Reshaping a minibinder against a DUF6968 domain

A phenylalanine on a loop marks one side of the site on this target, a DUF6968 domain-containing protein from Pseudonocardiaceae. Nearby lie several strands and a helix. All structures and binding outcomes here came from computer prediction, and none was measured in an experiment.

Target sequence: MDEHFPTEVVASRKLVGPNGPITVSIGRPRPFDETDPEGDHHCPVRIEGLEEDPVDLSVAGVDSLQALILALGAIGDRVGSARQDLSFLGRPELGLLASQRVSPESTVLSVRMSTA

Starting binder, 76 residues: MTIEELRRGDWTTEEFLEKFYELWREAVEEYERNRGDEEARERALRKIHELLKALKEFAKKNGLNPANYIFRQLLN

Computed backbone of the complex, before any changes:
């Protein structure tokens, strides 16, 4: 297993927290069943430095795009729920997605603007 | 209960979703806590995939959109 996780990193972001650097990594979405490349997918996520142990998630979706979008949402949720004083490029706006459930069947994902 | 029992049961939508999310949460937690154990993580991913297939089957039978229920993976 490589140092980050078993799949190719397709995007990352570095944040600065009270206990040092935090690295967020998104891996390539992969089908659950490699014989069905257009089927359900999962998208791996790793967050290092946020919690004592690295956070490893794999976020499911009905296709690669949904898995990727939901992985971005999961990153924003996990980072936000830690309630740490974090910065990106020296500013408190982290540029991560925030999710908000607006009904039992509807969720909005938006760029979360954090202001202290 | 098992995923096979979930698939075979005759559930209302509310009953199905309650049982589905319980199993879903358990499988996701299994994946997260088994960092470094490739076999355990693959088992958790298989459970997640089977659950997703079960949701799609139930949704088709009941005229529902399965995508509406996958977003509940998000905490907010």
């Amino acid at each position: 297993m490589d140092e980050h996780f078993p799949t190719e990193v397709v995007a990352s972001r570095k944040l600065v927290g009270p206990n040092g650097p935090i690295t967020v990594s998104i891996g390539r979405p992969r089908p659950f069943d490699e014989t069905d490349p257009e089927g359900d997918h999962h998208c791996p996520v790793r967050i290092e430095g946020l919690e004592e142990d690295p956070v490893d998630l794999s976020v499911a979706g009905v296709d690669s795009l949904q898995a990727l979008i939901l992985a971005l949402g999961a990153i924003g949720d996990r980072v936000g729920s830690a309630r740490q004083d974090l910065s990106f490029l020296g500013r408190p706006e982290l540029g991560l997605l925030a999710s908000q459930r607006v009904s039992p069947e509807s969720t909005v994902l938006s760029v979360r603007m954090s202001t202290a | 209960m098992t995923i096979e029992e979930l698939r075979r049961g005759d559930w209302t939508t509310e009953e199905f979703l309650e049982k589905f999310y319980e199993l879903w949460r358990e499988a996701v937690e299994e994946y997260e806590r088994n960092r470094g154990d490739e076999e355990a993580r693959e088992r958790a991913l298989r459970k997640i995939h089977e659950l997703l297939k079960a949701l799609k089957e139930f949704a088709k039978k009941n005229g529902l959109n399965p995508a509406n229920y996958i977003f509940r993976q998000l905490l907010n």

Each mutant was compared with the parent, the best design up to that point.

V28S, in the binder's second helix, gave a predicted gain and became the parent. Neither valine nor serine kept steady contact with the target. Binder Ile70 newly met target Leu70, so the benefit may have been indirect.

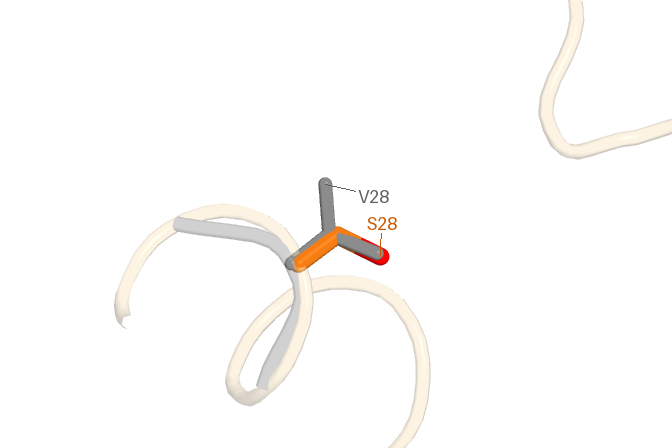
V28S, with the old side chain gray and the new one orange; target residues, blue in these close-ups, are too distant to appear here. Here and below, any dashes link polar atoms that lie close in one sampled model; the description keeps to bonds found in a majority of the models.

N68D/R72H, in the fourth helix, left predicted binding about the same. Binder Asn68 had only grazed target Glu105, and aspartate made no lasting contact. Histidine gave up Arg72's hydrogen bond to the target's Pro104 backbone but ended a like-charge encounter with target Arg101, possibly an even trade.

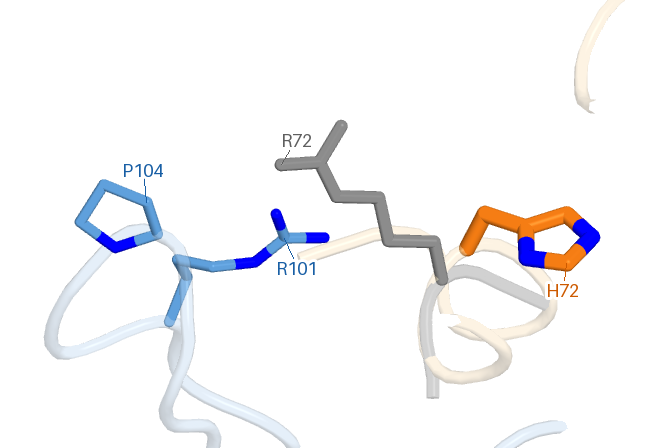
R72H beside target Arg101 and Pro104.

E32L/I70A underperformed in silico. In the second helix, Glu32 had lain against target Leu57 and formed a salt bridge with Arg78; leucine, lacking a charge, touched Val55 instead. In the fourth, alanine was too short to keep Ile70's hold on target Val62 and Leu70. Either swap could have been responsible.

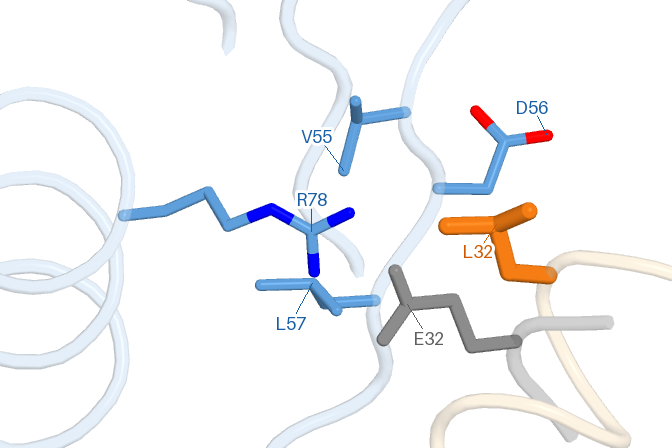
E32L with target Val55, Leu57 and Arg78.

R35Y/F71N ranked level with the parent. Tyrosine, in the loop after the second helix, rested on target Pro54 and Asp56 as arginine had. In the fourth helix, Asn71 kept the phenylalanine's contact with target Thr107 but not Leu70, suggesting that a large hydrophobic ring was dispensable there.

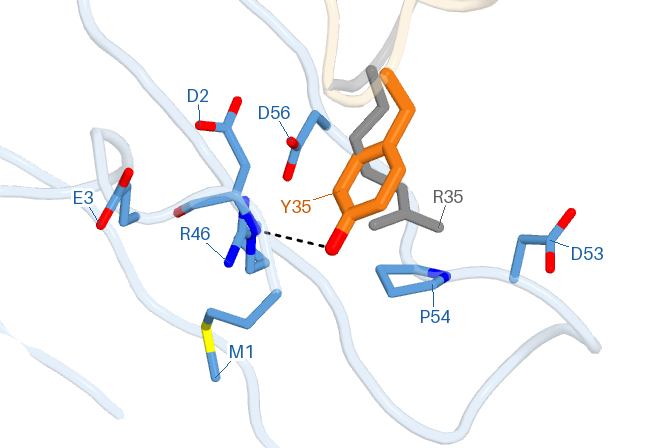
R35Y near target Pro54 and Asp56.

With I48F/N76Y, the modelled interaction got weaker. Phe48, in the third helix, met the target's loop phenylalanine, Phe32, as isoleucine had. At the binder's tip, tyrosine leaned on target Gln100, replacing several faint contacts. Binder Glu32, His49 and Arg72 each lost a contact, so the added bulk may have disturbed the fit.

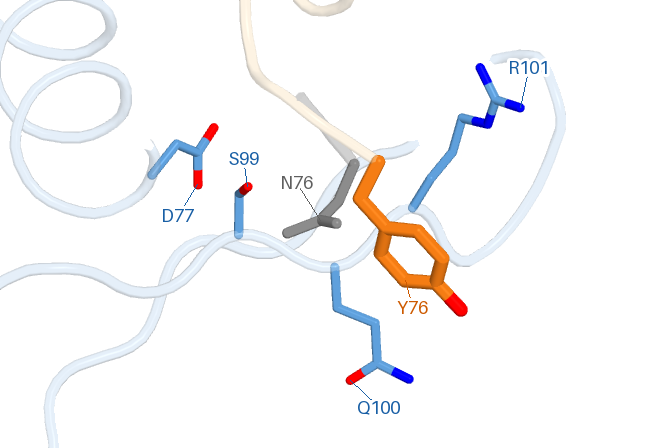
N76Y among target Asp77, Ser99, Gln100 and Arg101.

H49E/L74W produced a predicted loss. In the third helix, glutamate stayed on target Phe32 but lost histidine's contact with Asp40, perhaps through charge repulsion. In the binder's tail, tryptophan retained Leu74's contacts with target Leu70, Gly73 and Ala74 while exchanging Ser99 for Asp77. The two effects could not be separated.

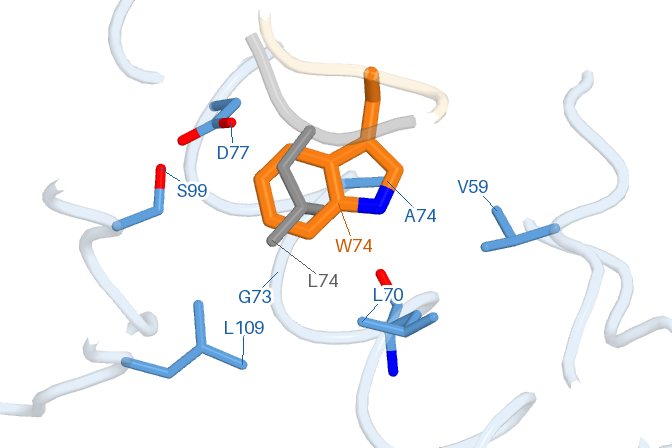
L74W against target Leu70, Gly73, Ala74 and Asp77.

R35W/L45A made little difference in silico. Trp35 kept target Pro54 and Asp56, reached Asp53, and hydrogen-bonded to Arg46 through its own backbone. Ala45, in the third helix, scarcely reached target Phe32 and His42, which leucine had covered. Gains at one position may have offset losses at the other.

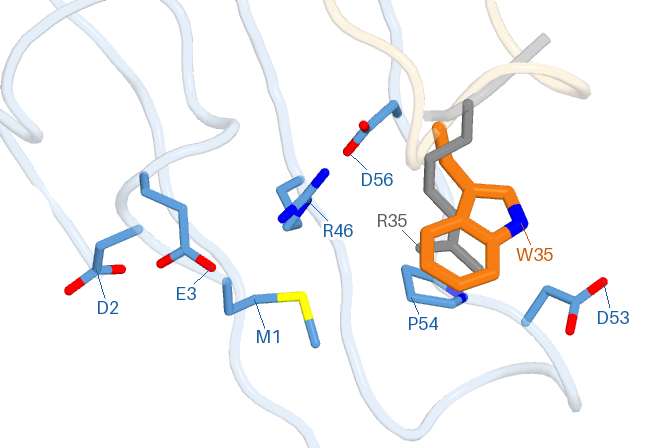
R35W with target Arg46, Asp53, Pro54 and Asp56.

W24F/E32H ranked lower. The smaller ring at position 24, in the second helix, only brushed target Ala60, where tryptophan had rested. His32 touched target Val55 and hydrogen-bonded to the Asp56 backbone, but lost Leu57 and the Arg78 salt bridge. Both mutants that removed this glutamate fared worse, hinting that its charge mattered, though each carried another swap.

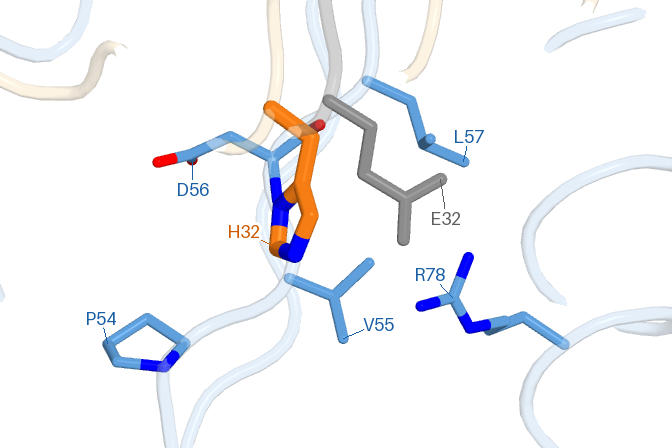
E32H near target Val55, Asp56, Leu57 and Arg78.

L74Y had no clear effect on predicted binding. Tyrosine kept target Leu70 but traded Gly73, Ala74 and Ser99 for Val59 and Ala60, hydrogen-bonding to the Ala60 backbone. Binder Gln73 lost its own bond to that backbone, while binder Leu75 moved onto target Leu70, Gly73 and Leu109. The tail seemed simply to have redistributed its contacts.

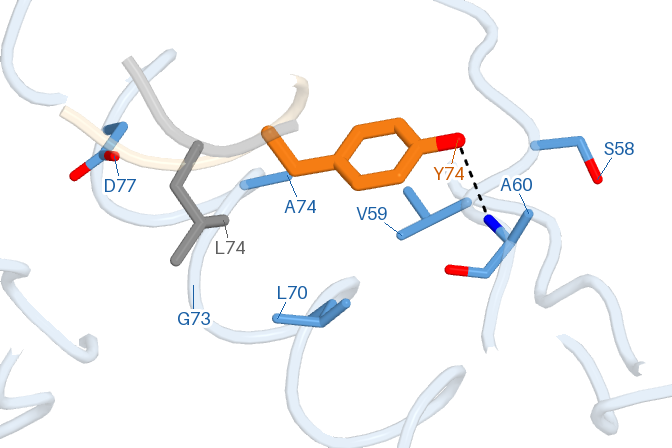
L74Y beside target Val59, Ala60 and Leu70.

I70L/F71H was predicted to strengthen binding, and both swaps were carried forward. Binder residue 70 shifted from target Val62 and Leu70 to Gly61 and Gln66, while binder Ala67 took up Val62. His71 left target Leu70, lay along Glu105, Ser106 and Thr107, and hydrogen-bonded to Thr107 and the Glu105 backbone. A polar ring plausibly suited this polar stretch, although neither swap was tested alone.

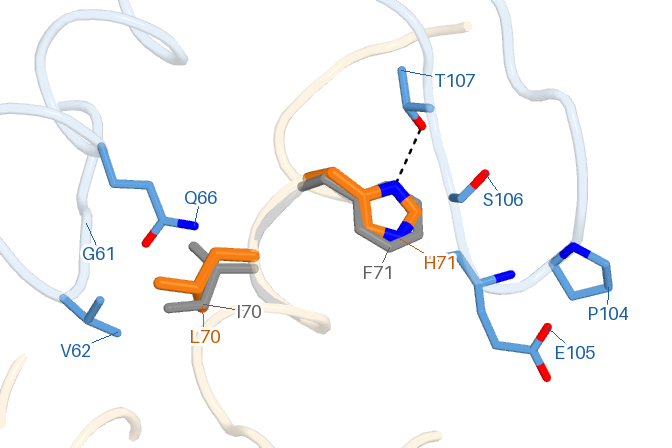
I70L/F71H with target Gly61, Gln66, Glu105, Ser106 and Thr107.

Y31F/L74H ranked alongside the new parent. In the second helix, phenylalanine kept tyrosine's contacts with target Leu57 and Ser58 and added Phe5 and Asp56. His74 retained only target Ala74 from the largely nonpolar patch leucine had occupied. The changes may have cancelled out.

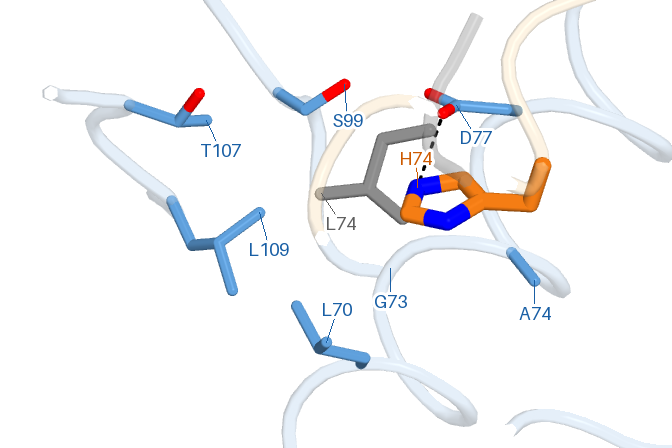
L74H near target Leu70, Gly73, Ala74, Ser99 and Leu109.

E29R left the modelled interaction essentially unchanged. This second-helix position had no steady target contact with either side chain, which probably explains why reversing its charge mattered so little.

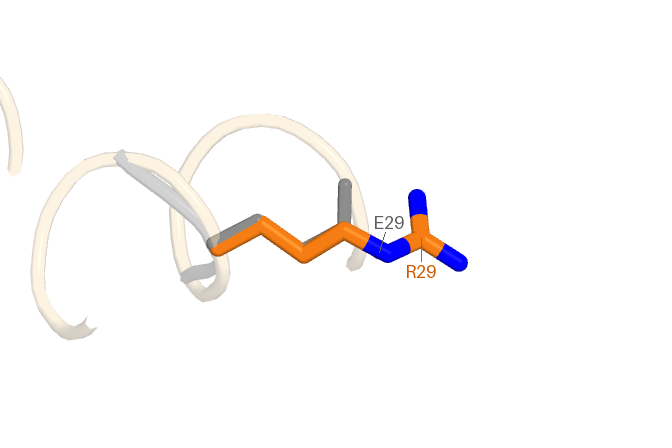
E29R, with no target residue near enough to draw.

W24M/Y31F outperformed the parent in silico and replaced it. Met24 only skimmed target Ala60, so tryptophan's fuller contact appeared unnecessary. Phe31 again added target Phe5 and Asp56 to Leu57 and Ser58. Without the hydroxyl, the ring may have settled better against these residues, but methionine could also have contributed.

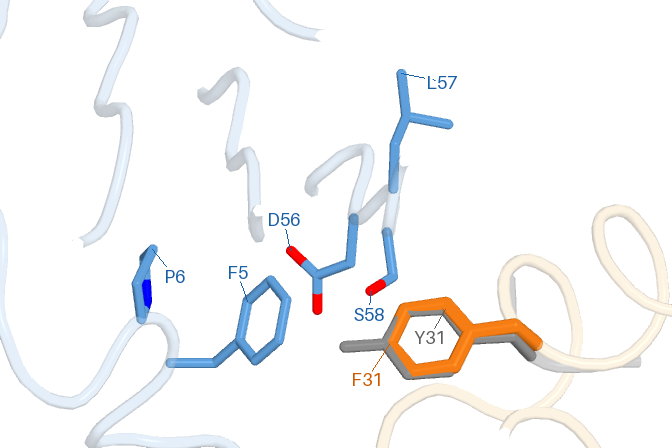
Y31F with target Phe5, Asp56, Leu57 and Ser58.

E38Y/Q73K was predicted to weaken binding. Early in the third helix, tyrosine touched target Met1 just as glutamate had. In the fourth helix, Gln73 had rested on target Ala60 and hydrogen-bonded to its backbone; lysine abandoned both for Ser99. That lost anchor was the likelier cause.

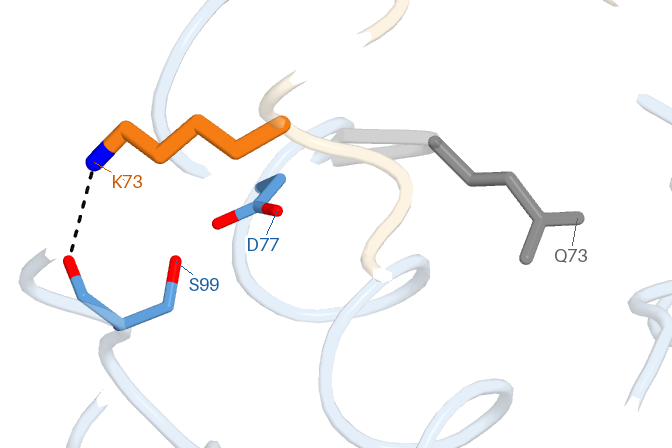
Q73K near target Asp77 and Ser99, with the old binder laid onto the new pose.

F31Y/Q73K also came out as a predicted loss. The restored tyrosine lost target Phe5, and Lys73 found no steady partner. Neither Q73K mutant isolated the swap, but together they pointed to the value of the Ala60 backbone bond, which tyrosine had taken over in the neutral L74Y mutant.

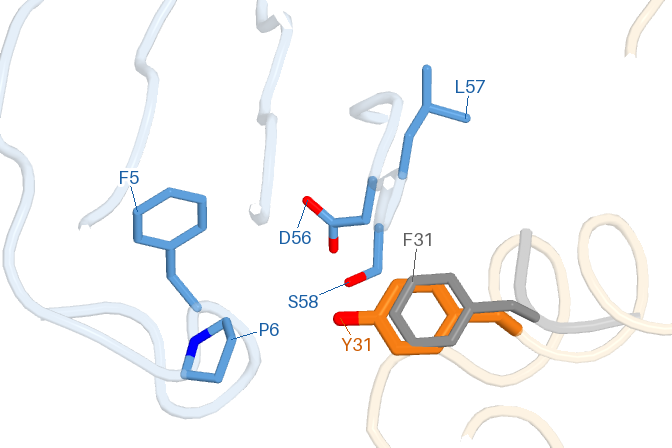
F31Y beside target Phe5, Asp56, Leu57 and Ser58.

H71N held its ground in silico without displacing the parent. Asparagine lost target Ser106 and the bond to the Glu105 backbone, yet still touched and hydrogen-bonded to Thr107. A smaller polar side chain apparently sufficed.

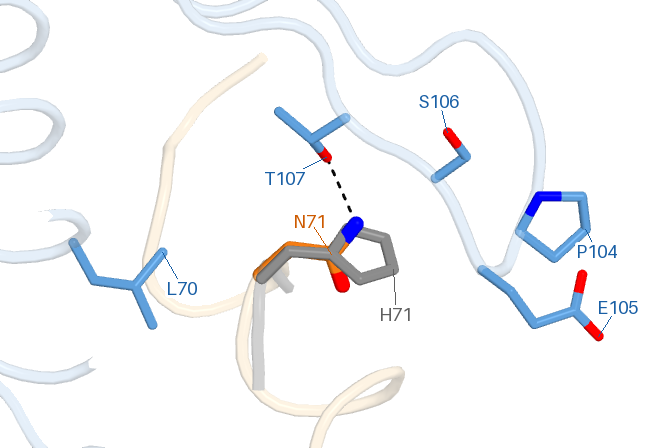
H71N with target Glu105, Ser106 and Thr107.

L45M brought neither a predicted gain nor a loss. Methionine preserved leucine's contacts with target Phe32 and His42 and also reached Ser58, an extra contact that seemed to add little.

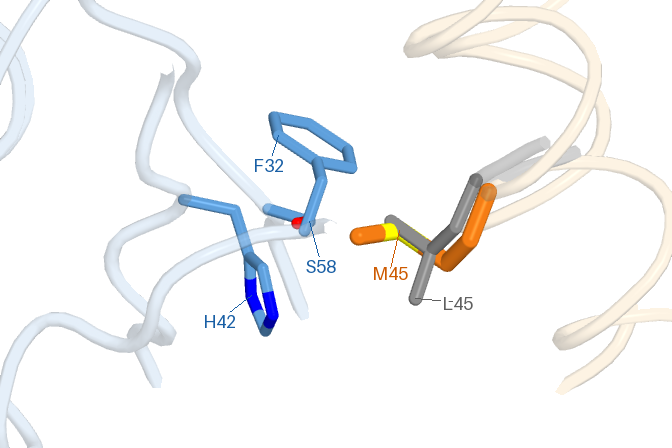
L45M against target Phe32, His42 and Ser58.

The best design overall carried W24M/V28S/Y31F/I70L/F71H. It ranked far higher than the start, and its interface was predicted with confidence.

Final binder: MTIEELRRGDWTTEEFLEKFYELMREASEEFERNRGDEEARERALRKIHELLKALKEFAKKNGLNPANYLHRQLLN

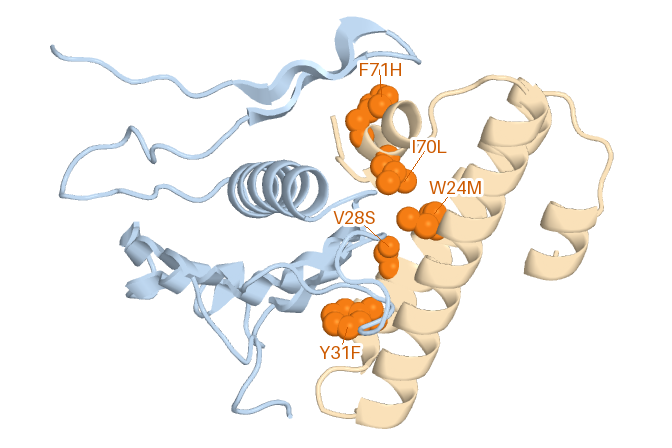
The final complex, with the target pale blue, the binder pale orange and the changed side chains as orange spheres.

Along the target's strands, the predictions favor a binder with phenylalanine at 31, reaching target Phe5 and Leu57, and glutamate at 32, paired with Arg78 on the target's helix. Binder Leu45, Ile48, His49 and Leu52 surrounded target Phe32, with methionine an equal alternative at 45. Binder Arg35, Arg41 and Lys56 formed salt bridges with the target's aspartates, although position 35 also tolerated aromatic rings.

Toward the binder's C-terminus, the predictions favor leucine at 70, histidine or asparagine at 71 to bond with target Thr107, and glutamine at 73 to bond with the Ala60 backbone. Leucine at 74 covered the target's helix, and no replacement mutant ranked higher. Serine at 28 helped without a steady contact of its own, while methionine at 24 came only in a paired swap.

The changes to avoid, all inferred from double mutants, are removing the acid at binder position 32, placing lysine at 73 and shrinking 70 to alanine. Glutamate at 49 near target Asp40, and bulky rings such as Phe48, Trp74 or Tyr76 in the binder, also deserve caution.